# Nanobody variants against a TfoX C-terminal domain-containing protein

The target is a bacterial TfoX C-terminal domain-containing protein.

Target sequence: MTQRLRDLKGFGPKSEVIFAQVGIHSVAEFMAIDPFDLYKILKQQVKGTGLNSIYAIIGAREGLHWLEVSRTRKTEILLRLDDMGIAPK

Starting nanobody sequence: QGQLVESGGGLVQPGGSLRLSCADAGSTSNVIQKAWYRQAPGKERELVARIHSDGGIAYADFVKGRFTISRDNAKSTLYLQMNSLKPEDTAMYYCARVEVPEGRLRFYWGQGTRVTVSA

Structure prediction before any mutation:
Amino acid sequence: MTQRLRDLKGFGPKSEVIFAQVGIHSVAEFMAIDPFDLYKILKQQVKGTGLNSIYAIIGAREGLHWLEVSRTRKTEILLRLDDMGIAPK
Amino acid sequence: QGQLVESGGGLVQPGGSLRLSCADAGSTSNVIQKAWYRQAPGKERELVARIHSDGGIAYADFVKGRFTISRDNAKSTLYLQMNSLKPEDTAMYYCARVEVPEGRLRFYWGQGTRVTVSA
């Protein structure tokens, strides 16, 4: 079975382009990095990175739609981002 | 130089123990984590355990307290103590270092050491 980034839940060819900008070229690399570290790097390096990106990253890792992640985990995620100094304004 | 060299794999019976070592002399100030990954035939490479540069440790759910990651910075060596091994732990185990030079992730992998758990 193919394991391209675009094959993960919620990802497509545009996701591959974005992740390549920050040095991620495989599912193995994507799974290797802490999702909050990845989000922080994306925020710093990719214009237009919004809060939905952390939900999508977690969702792709766990096989969940990003809306489900947002619905059930938004508060804990926002608290973590705030502790990191990168919560949305 | 960014070469990582794993050792300590082998054949063990279920319930047995192994200690994996990873010699990694190439670490720089850009390192954000060192970790162990595994890959069984036909499966994707998956995280087993990681240690962040600030000392934070995380384990995959399947570890369930059976494995312990540790490091000896003086020897530039990362360890994985594996106890209560199960047949499903059979895989190639890789050591990895992750760096973020200039905001771009770089992943460095060893060649791997094989762990086989069977009667």

Every structure and binding outcome described here comes from computational prediction, not from measurement.

## 1. Arg50Gly/Gly103Ala/Phe107Leu

How does the starting nanobody respond to Arg50Gly/Gly103Ala/Phe107Leu, one swap in CDR2 and two in CDR3?

It comes out far behind in the prediction, so the start remains the incumbent. Glycine cannot form Arg50's salt bridge to target Asp34, and leucine lacks the ring that Phe107 lays against target Ile24, Glu29, Ala32 and Ile33. No reliable complex emerges, and the three effects cannot be separated.

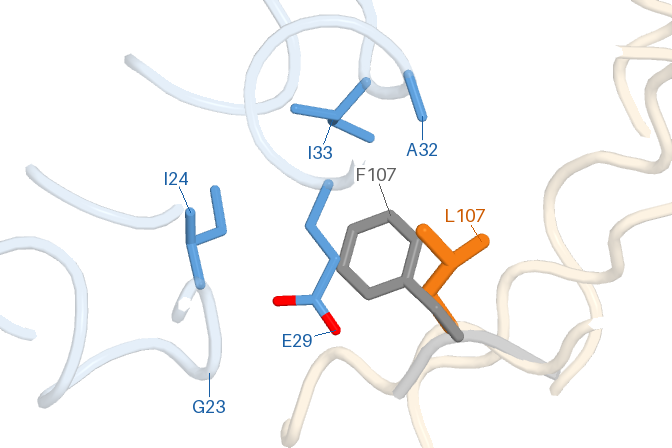
Phe107Leu, overlaid on the earlier pose, with the old side chain gray, the new one orange, and target Ile24, Glu29, Ala32 and Ile33 blue. In every panel, a dashed line is a polar contact in that particular model; only those that persist from model to model count as bonds in the text.

## 2. Gln33Arg/Arg104Leu

What follows from Gln33Arg/Arg104Leu, in CDR1 and CDR3?

The pair is expected to hurt greatly. In the incumbent, Gln33 hydrogen-bonds to the target backbone at Ala32, and Arg104 does so at Ala20 and Gln21. The variant cannot be placed with confidence. A long, charged side chain may fit poorly at binder position 33, but neither swap is tested alone.

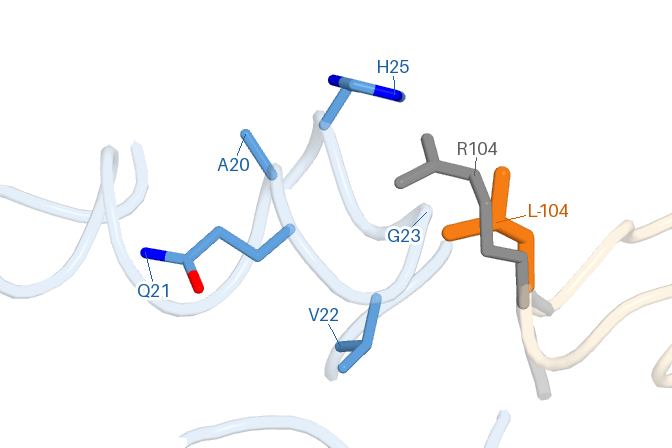
Arg104Leu beside target Ala20, Gln21 and Val22.

## 3. Arg104Asn/Phe107Met

Where does the double CDR3 swap Arg104Asn/Phe107Met leave the design?

It is predicted to bind far worse. Asparagine has less reach than Arg104 toward the target backbone, and methionine replaces Phe107's flat packing surface with a flexible chain. Either could matter, but the binder's position is too uncertain to tell.

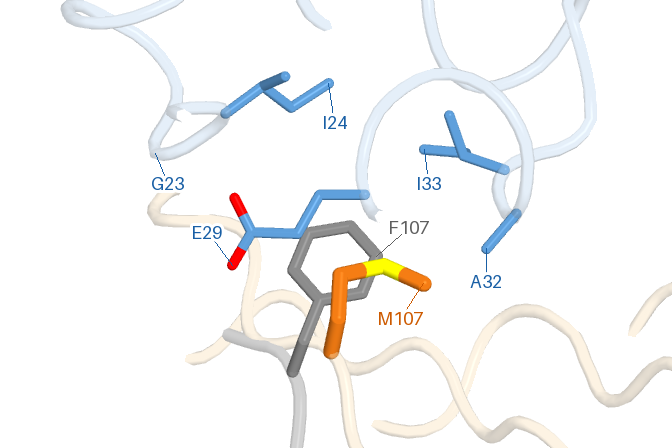
Phe107Met with target Ile24, Glu29, Ala32 and Ile33.

## 4. His52Asp

Does His52Asp, in CDR2, help or hurt?

The modelled interface deteriorates, and the incumbent stays. His52 only grazes target Asp34 and Asp37, while the new aspartate makes no lasting contact. Repulsion between its negative charge and those two acids is a likely cause.

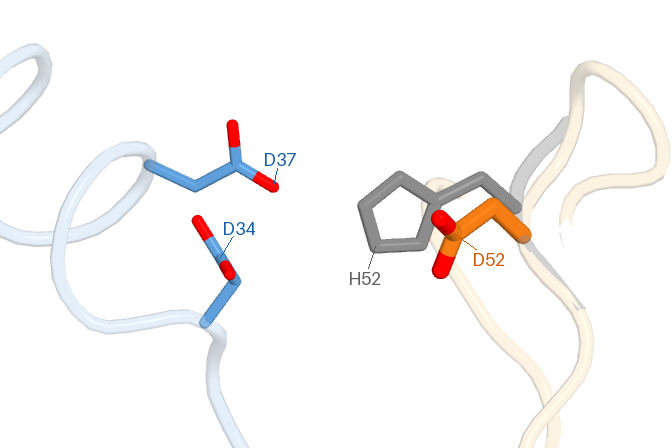
His52Asp near target Asp34 and Asp37.

## 5. Arg104Ile

What does Arg104Ile do on its own in CDR3?

This swap is expected to help, and the variant becomes the incumbent. Arginine's hydrogen bonds to the backbone of target Ala20 and Gln21 give way to isoleucine packing against target Val22. Water competes for exposed hydrogen bonds, so covering a nonpolar side chain may be worth more here. The result also casts suspicion on Gln33Arg in round 2, since Arg104 is evidently replaceable.

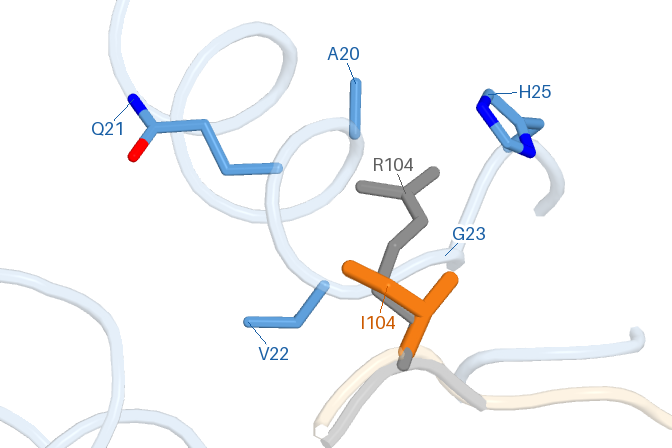
Arg104Ile alongside target Ala20, Gln21 and Val22.

## 6. Glu102Leu/Phe107Gly

With Ile104 in place, how does Glu102Leu/Phe107Gly fare in CDR3?

The prediction puts it far behind the incumbent, with no dependable binding arrangement. Glu102 merely brushes target Gln45, whereas Phe107 rests on target Ile24, Glu29, Ala32 and Ile33. Glycine removes that side chain and loosens the backbone, making it the likelier cause, although the swaps are not separated.

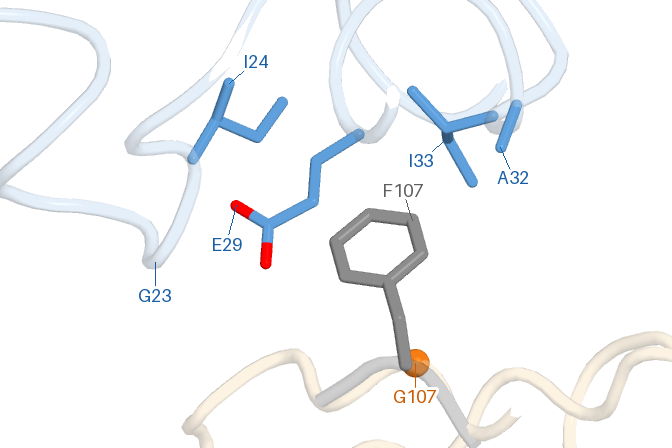
Phe107Gly superimposed on the earlier pose, near target Ile24, Glu29, Ala32 and Ile33.

## 7. His52Lys/Ile57Thr/Val100Leu

What is the effect of His52Lys/Ile57Thr/Val100Leu, two swaps in CDR2 and one in CDR3?

The modelled interface improves, and all three are carried forward. In the incumbent's model, His52 hydrogen-bonds to target Asp37; lysine makes this a salt bridge, though it also approaches the positive target Arg80. Binder position 57 has no stable contact before or after, and Leu100 leans on target Ile41 as valine did.

Elsewhere, binder framework residues Tyr37, Glu44 and Leu47 gain packing against target Ala28, Gln3 and Ala32, respectively, and Arg50 no longer lies near target Arg80. Tyr37 loses its hydrogen bond to the backbone of target Ala32, and Phe107 its contact with target Ile24. The salt bridge plausibly contributes, given round 4, but no single swap can be credited.

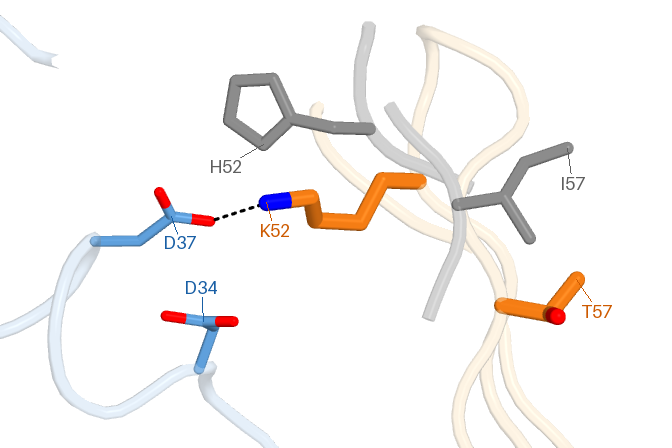
His52Lys/Ile57Thr with target Asp34 and Asp37.

## 8. Leu105Trp

How does CDR3 respond to Leu105Trp?

The variant is predicted to bind better and takes over as incumbent. Leu105 lies against target Gly23, Ile24, Ile33 and Ile41, with a hydrogen bond from its main chain to that of target Val22. Tryptophan keeps the bond and the isoleucine contacts, gives up Gly23, and adds packing against target Val22, Asp37 and Leu38. Its broad ring seems to suit this largely hydrophobic patch, though size need not be the reason.

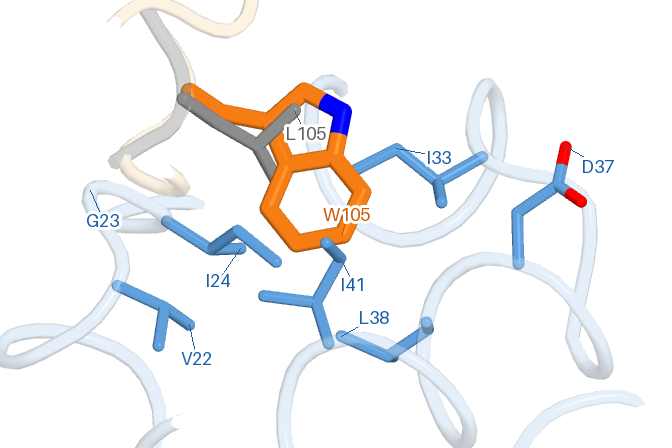
Leu105Trp among target Val22, Ile24, Ile33, Asp37, Leu38 and Ile41.

## 9. Gln33Leu/Gly103Asn

What happens with Gln33Leu/Gly103Asn, in CDR1 and CDR3?

The pair comes out ahead in the prediction, and both swaps join the incumbent. Leu33 trades glutamine's hydrogen bond to the backbone of target Ala32 for packing against that residue. Where Gly103 hardly reached the target, Asn103 settles against its helix at Ile41 and Gln45. Binder Leu47 also gains contact with target Met31. Closer packing by either loop could account for the gain.

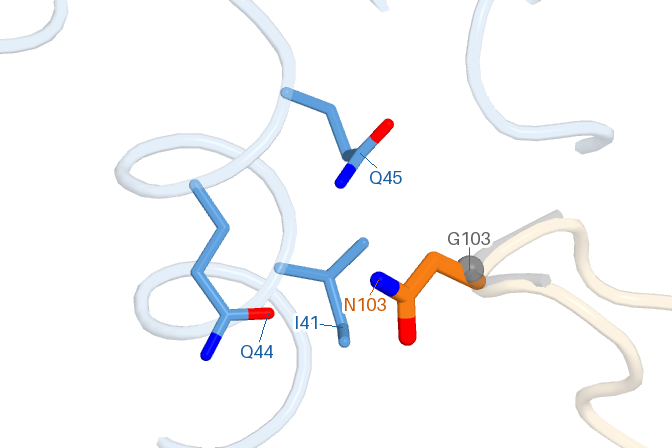
Gly103Asn next to target Ile41, Gln44 and Gln45.

## 10. Lys52Ser/Trp105Arg/Phe107Ser

How does Lys52Ser/Trp105Arg/Phe107Ser, spanning CDR2 and CDR3, compare with the incumbent?

Predicted binding is far worse, and the model finds no convincing placement. Serine cannot supply the salt bridges that Lys52 now makes to target Asp34 and Asp37. Arg105 offers a charge to a hydrophobic patch, and Ser107 lacks the ring that covered target Glu29 and Ile33. Any of these could contribute.

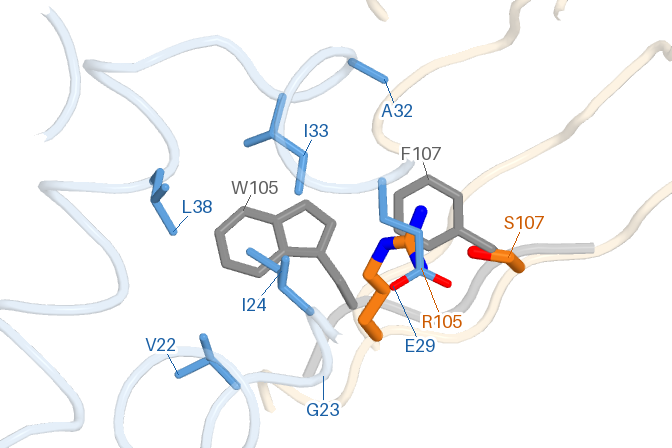
Trp105Arg/Phe107Ser overlaid on the earlier pose, with target Val22, Ile24, Glu29, Ile33 and Leu38.

## 11. Trp105Ile

What comes of Trp105Ile in CDR3?

The prediction is about level, so the incumbent keeps tryptophan. Isoleucine retains the main-chain hydrogen bond to target Val22 and touches target Gly23, Ile24, Ile33 and Ile41, giving up the ring's wider reach. Meanwhile, binder Leu33 picks up target Ile33, and Asn103 exchanges target Ile41 for packing and a hydrogen bond with target Gln44.

These adjustments may compensate for the smaller side chain. Ile105 has the same partners that Leu105 had, so its own contacts do not explain why it matches tryptophan when leucine does not.

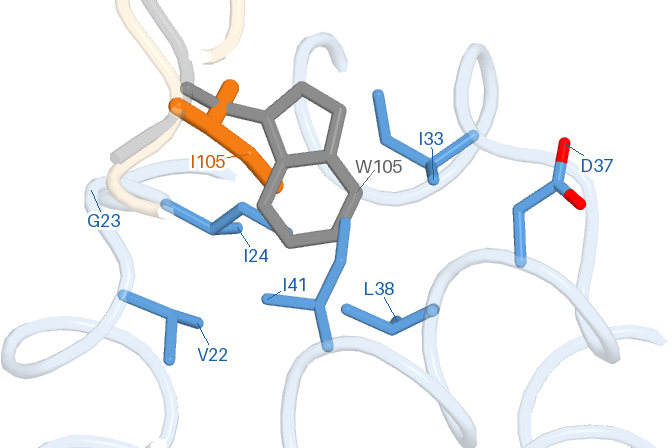
Trp105Ile among target Val22, Gly23, Ile24, Ile33 and Ile41.

## 12. Leu100Pro

What does Leu100Pro mean for CDR3?

It is expected to hurt badly and is dropped. Leu100 sits against target Ile41, while proline holds no steady contact with the target. Proline also restricts the backbone and lacks an amide hydrogen, so it may distort the loop as well as forfeiting hydrophobic packing.

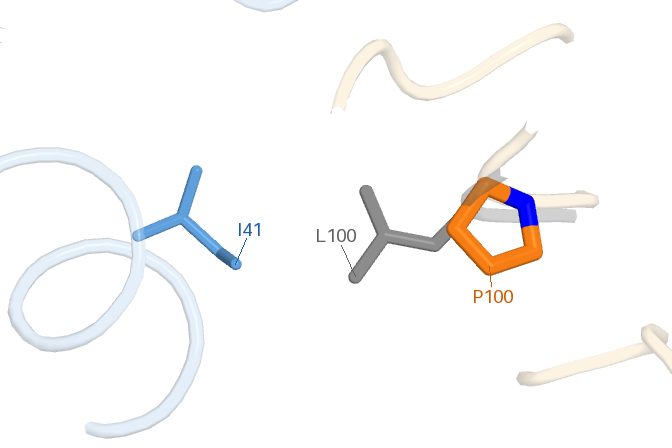
Leu100Pro near target Ile41.

## 13. Phe107Lys

Does the CDR3 swap Phe107Lys put the design ahead or behind?

It falls far behind in the prediction. Phe107 lies across target Glu29 and Ile33. Lysine could in principle pair with the glutamate, but no trustworthy complex results. The site probably rewards a nonpolar surface more than an opposite charge.

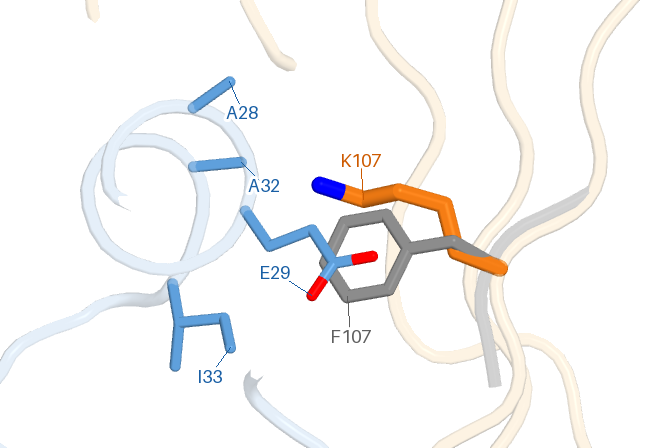
Phe107Lys placed on the earlier pose, beside target Glu29, Ala32 and Ile33.

## 14. Lys52Arg/Asn103Asp/Phe107Leu

How does Lys52Arg/Asn103Asp/Phe107Leu, across CDR2 and CDR3, turn out?

The modelled interface deteriorates sharply, leaving the binder's placement unresolved. Arginine preserves the charge that Lys52 presents to target Asp34 and Asp37, but changes its shape. Aspartate adds a charge where Asn103 met target Ile41 and Gln45, and leucine removes Phe107's ring. Phe107Leu also appears in round 1, which makes it suspect, but it is never tested alone.

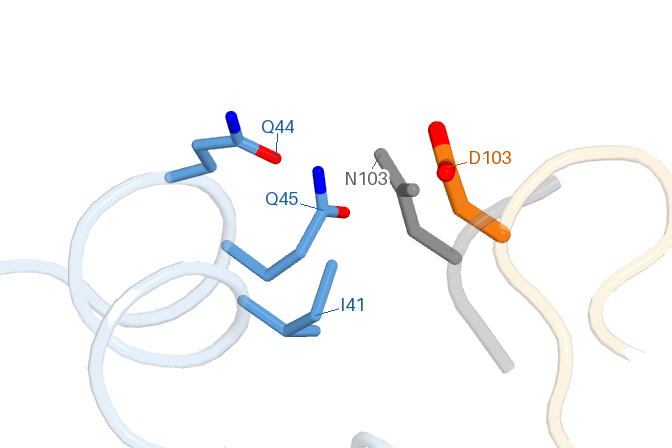
Asn103Asp superimposed on the earlier pose, with target Ile41, Gln44 and Gln45.

## 15. Phe107Arg

What is the outcome of Phe107Arg in CDR3?

This variant is predicted to bind much worse. Arginine has a flat end group, but its charge and strong hydration probably make it a poor substitute for a phenyl ring against target Glu29 and Ile33. The complex is too uncertain to assign new contacts.

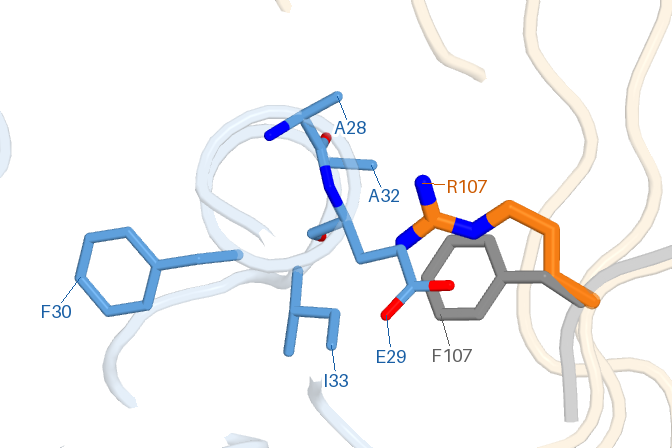
Phe107Arg overlaid on the earlier pose, near target Ala28, Glu29, Ala32 and Ile33.

## 16. Phe107Met

How does Phe107Met fare by itself in CDR3?

It comes out far behind in the prediction, and the incumbent stands. Methionine still touches target Glu29 but loses target Ile33. Binder Glu44 gains a hydrogen bond to the backbone of target Gln3, and binder Trp109 meets target Ala28, without making up the difference. Hydrophobicity alone therefore seems insufficient: the ring's shape and rigidity probably matter too.

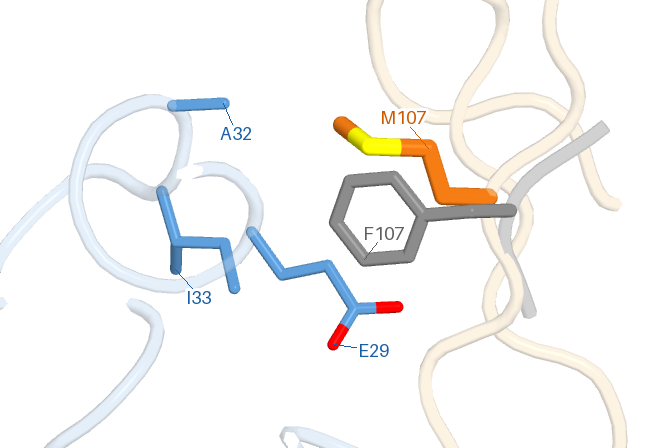
Phe107Met beside target Glu29, Ala32 and Ile33.

## What this target wants from a binder

The best design is the incumbent from round 9, which is predicted to bind far better than the start. It carries Gln33Leu/His52Lys/Ile57Thr/Val100Leu/Gly103Asn/Arg104Ile/Leu105Trp.

Final sequence: QGQLVESGGGLVQPGGSLRLSCADAGSTSNVILKAWYRQAPGKERELVARIKSDGGTAYADFVKGRFTISRDNAKSTLYLQMNSLKPEDTAMYYCARVELPENIWRFYWGQGTRVTVSA

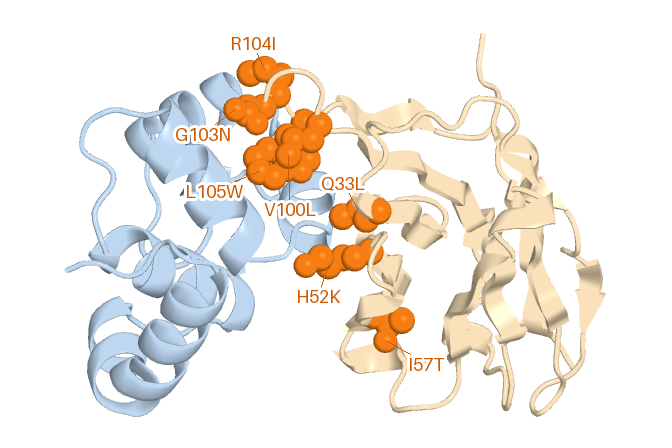
The whole final complex, with the target pale blue, the binder pale orange and side chains that differ from the start as orange spheres.

The predictions favor a hydrophobic CDR3 face: Ile104 against target Val22, tryptophan or isoleucine at position 105 over target Ile24, Ile33 and Ile41, and Phe107 across target Glu29 and Ile33. In CDR2 they favor positive charge, with Arg50 pairing with target Asp34 and Lys52 with target Asp34 and Asp37.

Around this core, binder Leu33 covers target Ala32, while Leu100 and Asn103 meet target Ile41, although these swaps, like His52Lys, are supported only in combination. Framework residues Tyr37, Glu44 and Leu47 extend the binder's footprint.

The predictions disfavor aspartate at binder position 52, proline at 100 and, most consistently, replacing Phe107: every variant lacking that ring comes out far behind.